# Reading the interface between a minibinder and a DUF732 protein

The starting design was a helical minibinder of 78 residues, set against a DUF732 domain-containing protein from Actinomycetes. Its first helix lay across an acidic helix of the target and a nearby loop, while its third and fourth helices reached farther along that acidic helix.

Target sequence: MRRHATTVAVLLAAGLALAGCSNSSDTADAKPSPSKTVDKKETFLTAARAAGFKSWIEKPPSDDELADFPSEWCTALNEGHSVDWLFNEGGLYPYGTDWGTKKPEAYQLLVMGVKVYCPKHEGQVKEELRATGEY

Starting binder: QFEENLTPKERRLAQRLMFVIERRYGDRISREIVRRFLRENPERFKYYFRRYEKAIKKGYVSEFEKILEEVVEEILAQ

Folding the sequences together gives this model.
Amino acid sequence: MRRHATTVAVLLAAGLALAGCSNSSDTADAKPSPSKTVDKKETFLTAARAAGFKSWIEKPPSDDELADFPSEWCTALNEGHSVDWLFNEGGLYPYGTDWGTKKPEAYQLLVMGVKVYCPKHEGQVKEELRATGEY
Amino acid sequence: QFEENLTPKERRLAQRLMFVIERRYGDRISREIVRRFLRENPERFKYYFRRYEKAIKKGYVSEFEKILEEVVEEILAQ
């Protein structure tokens, strides 16, 4: 089998940048490690439990009580809703029957969920939270 | 209590409906009215819950708002 070193010039018709940036960027838009399943739920729950929220010391939420919040937040953010809407009009503030969060804790939890489930919104969410003066 | 007989996921939907309806319609529909409606109409609530759960899994972005409007309409028709 023979490969000619100069065949690279023939491939320019594909419109590939020399570094392949634009086409490689499209491929890189996929998750960095597609060969391994990333469990977003377990990643989020692990980060949430590691945060050490004082509100959860006596009455922590169960995994099932937390698990759907990131998907619900991301669905609303994809629709164009603000963080303020999520936590007020949208009814997606993180609390349950026997547990809750203070606002700084809820903000951290939101960022954890967005980072894992819909990272494209992380910048906007952080900017909105910094504007409140409470992040 | 009504909430005690719900799974954690069902409880979250019920709590969200009570919160949002009271916030938007609180002059006419209290949280207690929503709770009573859901308690007295368990087949309706299960129907809404199945739709909600399916929509969240698929990322369908407007299903909660449709469910909310239907619940409000049913309450106001009483």

All the structures and binding effects here were computed with a model, and none was measured. Each mutant was built from, and compared with, the best design up to that point, which I call the working design.

## Helix 1 across the target's face

The first mutant changed binder Arg24 to Ile, where the arginine had formed a salt bridge with target Glu89. The edit was expected to lower affinity, and it was dropped. The model could not place this mutant reliably, so its contacts were unknown, but a hydrocarbon side chain cannot pair with a carboxylate.

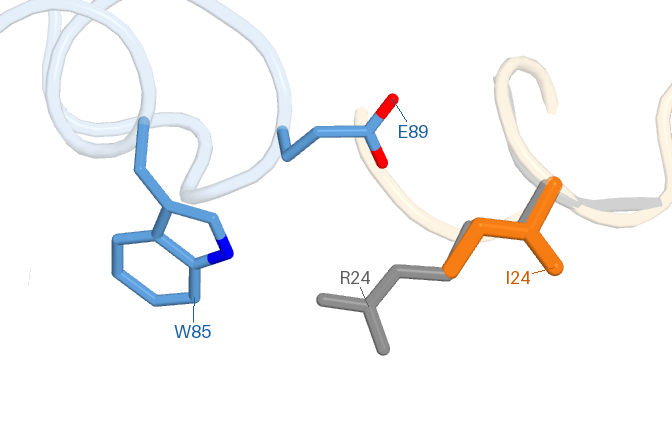
Arg24 to Ile overlaid on the earlier pose near target Trp85 and Glu89, with the old side chain gray, the new one orange and target residues blue. These views use one predicted model apiece and draw its polar contacts as dashes; the text goes by what most predictions agree on, which may be fewer bonds.

Next came Arg12 to Glu with Gly59 to Phe. Arg12 had rested against target Glu65 and Phe69 and paired with Glu72, while Gly59, in a binder loop, only grazed target Thr75. Predicted affinity was compromised, and neither edit was kept. No trustworthy pose emerged. An acid among the target's acids was a plausible cause, though Phe59 may have contributed.

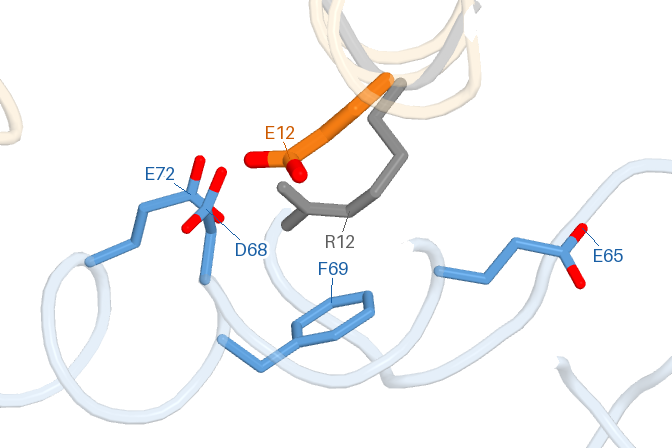
Arg12 to Glu overlaid on the earlier pose, with target Glu65, Asp68, Phe69 and Glu72.

Binder Gln15, which hydrogen-bonded to target Thr97, was then changed to Leu. The computed verdict on binding was strongly favorable, and this became the working design. Leu15 gave up the hydrogen bond and packed against target Gly96. Glycine leaves the backbone exposed, and covering it with a nonpolar side chain was probably worth more than a polar contact that competed with water.

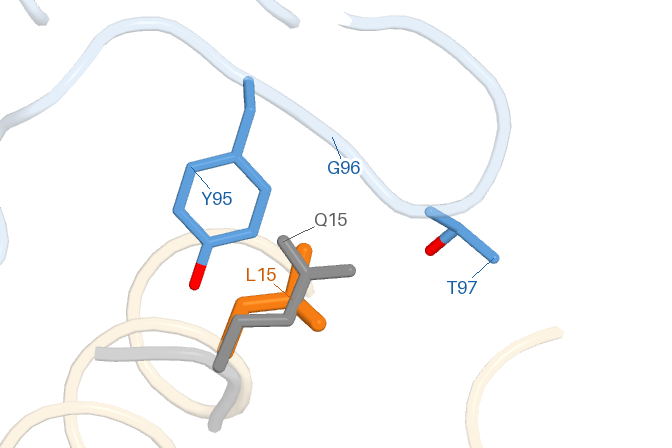
Gln15 to Leu beside target Tyr95, Gly96 and Thr97.

Arg12 to Ser was tried alone, replacing the side chain that touched target Glu65, Phe69 and Glu72. For this mutant, predicted affinity declined sharply, so arginine stayed. The binder's placement was uncertain, but serine is uncharged and probably too short either to cover Phe69 or to reach Glu72.

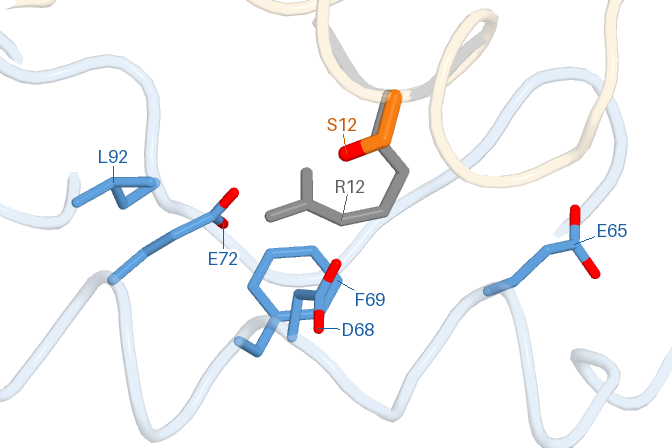
Arg12 to Ser overlaid on the earlier pose, with target Glu65, Asp68, Phe69, Glu72 and Leu92.

## Helix 4 and the region around target Glu79

On helix 4, Val61 sat against target Thr75 and Glu79, and the next edit was Val61 to Glu. There was reason to expect binding neither stronger nor weaker, and valine was retained. Glu61 added packing on target Ala76 and a backbone hydrogen bond to Glu79, while binder Arg12 lost touch with target Glu65. The extra contact may have been offset by bringing a negative charge to an acidic surface.

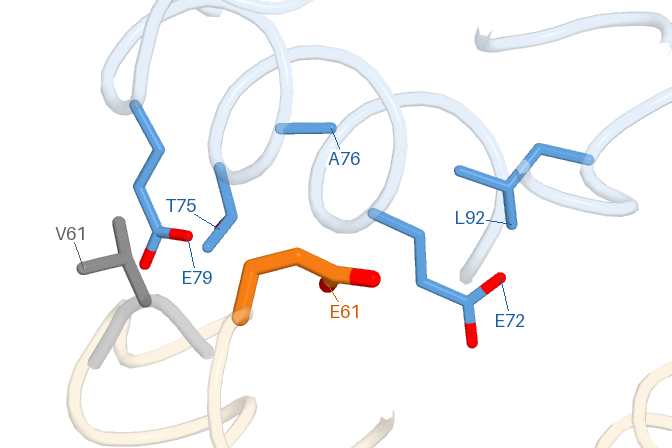
Val61 to Glu among target Glu72, Thr75, Ala76, Glu79 and Leu92.

Val61 to Gln replaced the same contacts with Thr75 and Glu79. It was expected to raise affinity and joined the working design. Gln61 packed on target Thr75 and Ala76, hydrogen-bonded to Thr75 and the backbone of Glu72, and bonded to Glu79 through its own backbone. Elsewhere, binder Lys9 settled against target Asp68, while Arg12 and Ile56 lost packing on target Glu65 and Glu72, respectively. Glutamine has much the same shape as glutamate, so its advantage likely came from being neutral and able to donate hydrogen bonds.

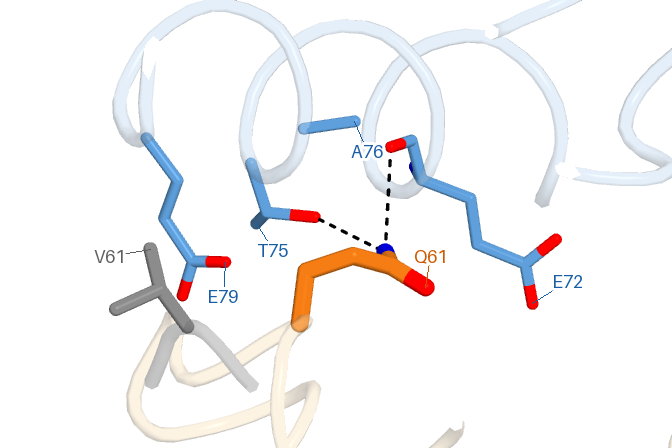
Val61 to Gln beside target Glu72, Thr75, Ala76 and Glu79.

The following mutant combined Arg23 to Met on helix 1 with Ser62 to Arg on helix 4. Arg23 had lain against target Asn88 and Glu89, forming a salt bridge with the latter, and the backbone of Ser62 had bonded to Glu79. Its predicted affinity fell into the compromised class, and it was set aside. Met23 kept the packing without the salt bridge, and Arg62 only brushed Glu79. Either loss could have been responsible.

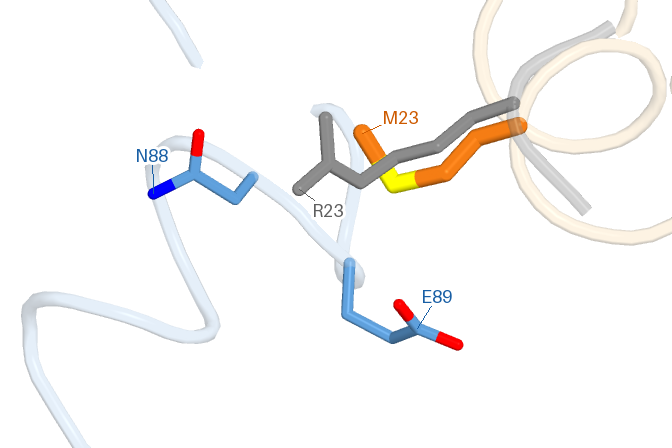
Arg23 to Met next to target Asn88 and Glu89.

Gln61 to Phe was then paired with Ser62 to Lys, altering both the hydrogen-bond network around target Glu72 and Thr75 and the neighboring residue bonded to Glu79. The modelled verdict was strongly unfavorable, and both edits were discarded. Phe61 lay against target Asn78 and Glu79 with none of glutamine's hydrogen bonds, whereas Lys62 preserved its backbone bond. That pointed toward position 61, although the two effects were not separated.

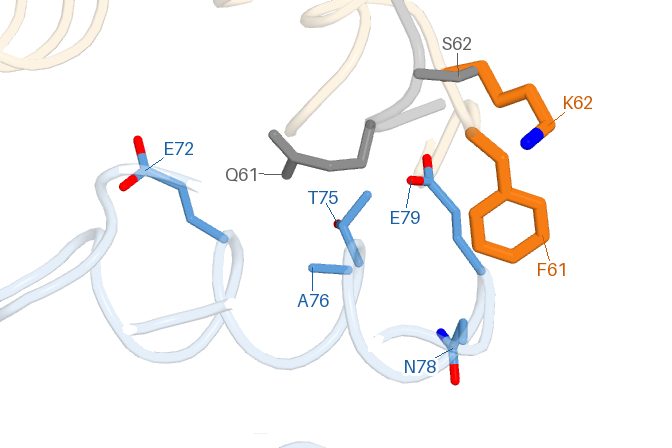
Gln61 to Phe and Ser62 to Lys, with target Glu72, Thr75, Ala76, Asn78 and Glu79.

## The target's long loop and neighboring contacts

Binder Phe19, which rested on target Asn88 and Gly91, was changed to Trp. Predicted affinity held steady, and the working design stayed as it was. Trp19 hydrogen-bonded to the backbone of Asn88 and spread across Gly91, Tyr93 and Tyr95. The larger ring evidently fitted, but the contacts did not explain why it brought no clear gain.

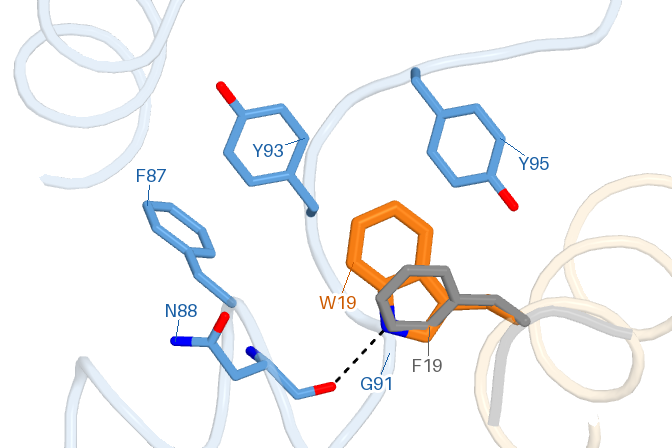
Phe19 to Trp against target Phe87, Asn88, Gly91, Tyr93 and Tyr95.

Arg12 to Tyr came together with Phe19 to Lys. By now Arg12 packed on target Asp68 and Phe69 and still paired with Glu72, while Phe19 covered Asn88 and Gly91. There was reason to expect much weaker binding, and the mutant went no further. The model found no convincing arrangement for the complex. Removing a positive charge at one site and an aromatic ring at the other may have loosened helix 1 in two places.

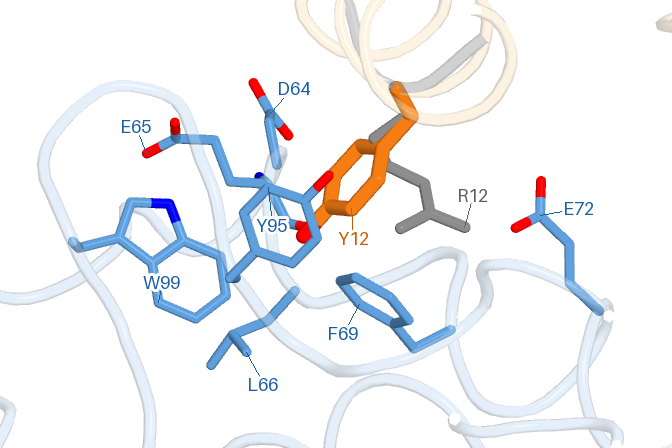
Arg12 to Tyr overlaid on the earlier pose, with target residues including Glu65, Phe69, Glu72 and Tyr95.

Another mutant joined Arg24 to Lys with Ser62 to Lys. Arg24 had held target Glu89 by both a salt bridge and a hydrogen bond to its backbone, and Ser62 had its backbone bond to Glu79. The pair was expected to lower affinity and was not adopted. Lys62 kept that bond, but Lys24 found no stable partner. Helix 1 also rearranged its contacts: Arg12, for example, lost target Glu72 and bonded to the backbone of Tyr95. Lysine may have lacked the reach and multiple donors needed at position 24, though it was not tested alone.

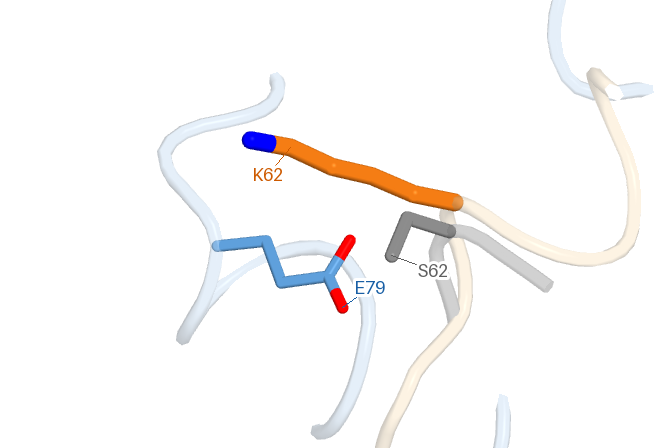
Ser62 to Lys beside target Glu79.

Phe19 to Ile and Gln61 to Glu then changed the ring over target Asn88 and Gly91 and the amide bonded to Glu72 and Thr75. Predicted affinity was severely compromised, so neither was carried forward. Ile19 touched only target Tyr95. Glu61 retained its packing and backbone bond to Glu79 but lost the hydrogen bonds to Glu72 and Thr75. The earlier mutants at 61 suggested that glutamate accounted for some of the drop, and poorer coverage of the loop may have added to it.

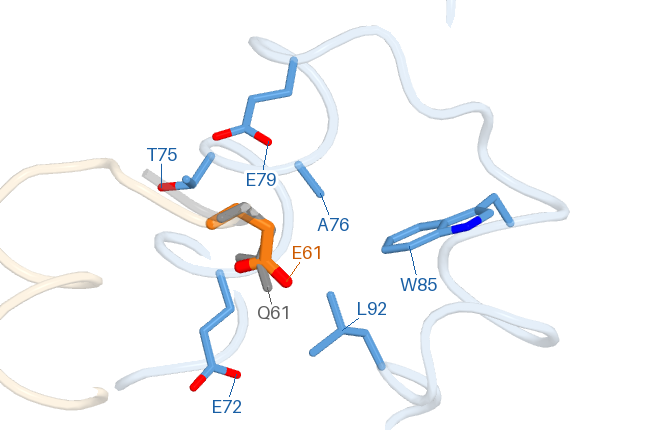
Gln61 to Glu among target Glu72, Thr75, Ala76, Glu79, Trp85 and Leu92.

Arg12 to Lys was combined with Phe19 to Trp, at the residues touching target Asp68, Phe69 and Glu72, and target Asn88 and Gly91, respectively. The computed verdict was favorable, and both edits entered the working design. Lys12 stopped packing on Asp68 but kept Phe69 and the Glu72 salt bridge. Trp19 made the same contacts as it had alone, and Arg31 on binder helix 2 gained a hydrogen bond to target Tyr95. Since tryptophan by itself had been neutral, the gain probably came from lysine or from the combination.

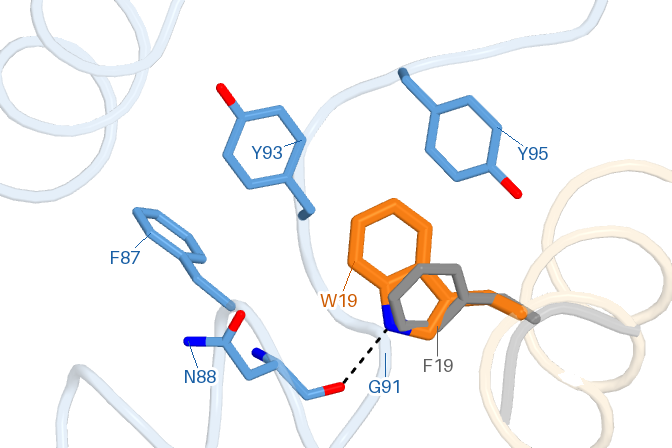
Phe19 to Trp with target Phe87, Asn88, Gly91, Tyr93 and Tyr95.

## Contacts around target Glu65 and Glu89

Arg11 to Asn was tried with Ser62 to Thr. Arg11 had formed a salt bridge with target Glu65, and Ser62 still bonded to Glu79 through its backbone. For this mutant, modelled affinity declined, and the edits were dropped. Asn11 hydrogen-bonded to target Thr97 instead. Thr62 kept the backbone bond, but neighboring Gln61 lost its hydrogen bond to target Thr75. Either the missing salt bridge or the disturbance on helix 4 could have mattered.

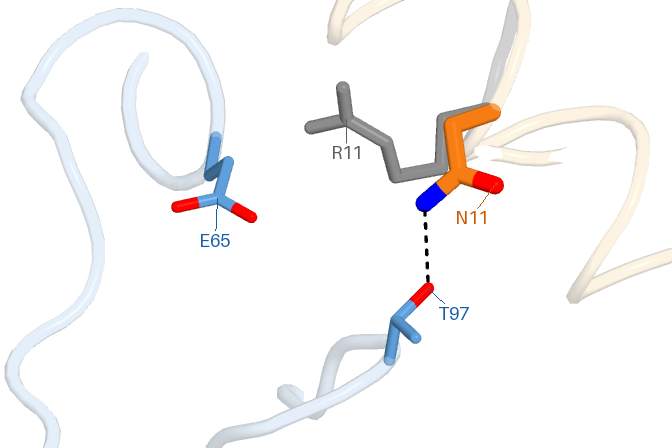
Arg11 to Asn near target Glu65 and Thr97.

The binder's own Glu65, on helix 4, made only glancing contact with target Trp85 and was changed to Tyr. There was reason to expect far weaker binding, so glutamate remained. Tyr65 packed on Trp85 and hydrogen-bonded to the backbone of target Glu89, but binder Arg24 lost both of its links to Glu89, and Gln61 lost its bond to Thr75. The bulky ring seemed to have displaced interactions more valuable than those it made.

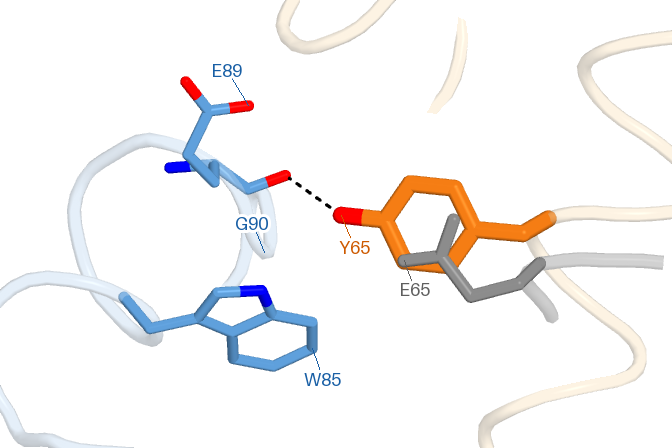
Binder Glu65 to Tyr beside target Trp85, Glu89 and Gly90.

Arg11 to Lys and Arg24 to Lys replaced the arginines paired with target Glu65 and Glu89. Together they were expected to lower affinity greatly, and they were not kept. Lys11 merely skimmed target Glu65 and Thr97, Lys24 again had no lasting contact, and binder Arg23 came away from Asn88 and Glu89. The charge was unchanged, so side-chain geometry was the likely issue, though the loss could not be assigned to one edit.

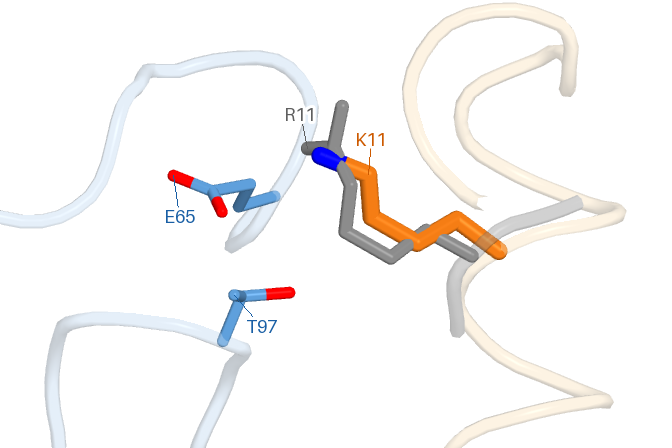
Arg11 to Lys near target Glu65 and Thr97.

## What this target asks of a binder

The best design carried Arg12 to Lys, Gln15 to Leu, Phe19 to Trp and Val61 to Gln. It was predicted to bind far better than the starting design, with a confidently modelled interface.

Final binder: QFEENLTPKERKLALRLMWVIERRYGDRISREIVRRFLRENPERFKYYFRRYEKAIKKGYQSEFEKILEEVVEEILAQ

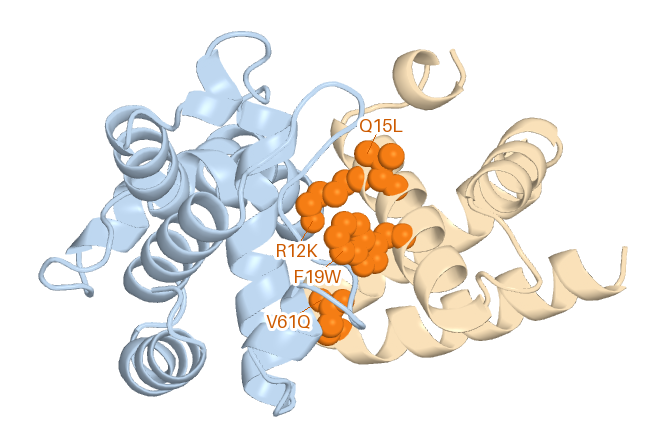
The final complex, with the target pale blue, the binder pale orange and side chains that differ from the start as orange spheres.

The predictions favored a helix 1 that met the target's acids with long, positive side chains: Lys9 at Asp68, Arg11 at Glu65, Lys12 at Glu72, and Arg23 and Arg24 at Glu89. Lysine suited position 12, at least alongside Trp19, while mutants with lysine at 11 or 24 fared worse. Against the target's loop, they favored nonpolar Leu15 over Gly96 and an aromatic ring at 19, with the untested Arg16 bonded to the backbone of Gly90.

Farther along the target's acidic helix, binder Tyr52 held Glu72, and the predictions preferred a neutral hydrogen-bond donor, glutamine, at 61. Serine remained at 62, where replacements were only tried in pairs and added no new bond. The changes to avoid, on this computed evidence, were removing the positive charge at 12 or 24, trading Gln61 for an acid or a large ring, and adding bulk at binder position 65 that disrupted the hold on target Glu89.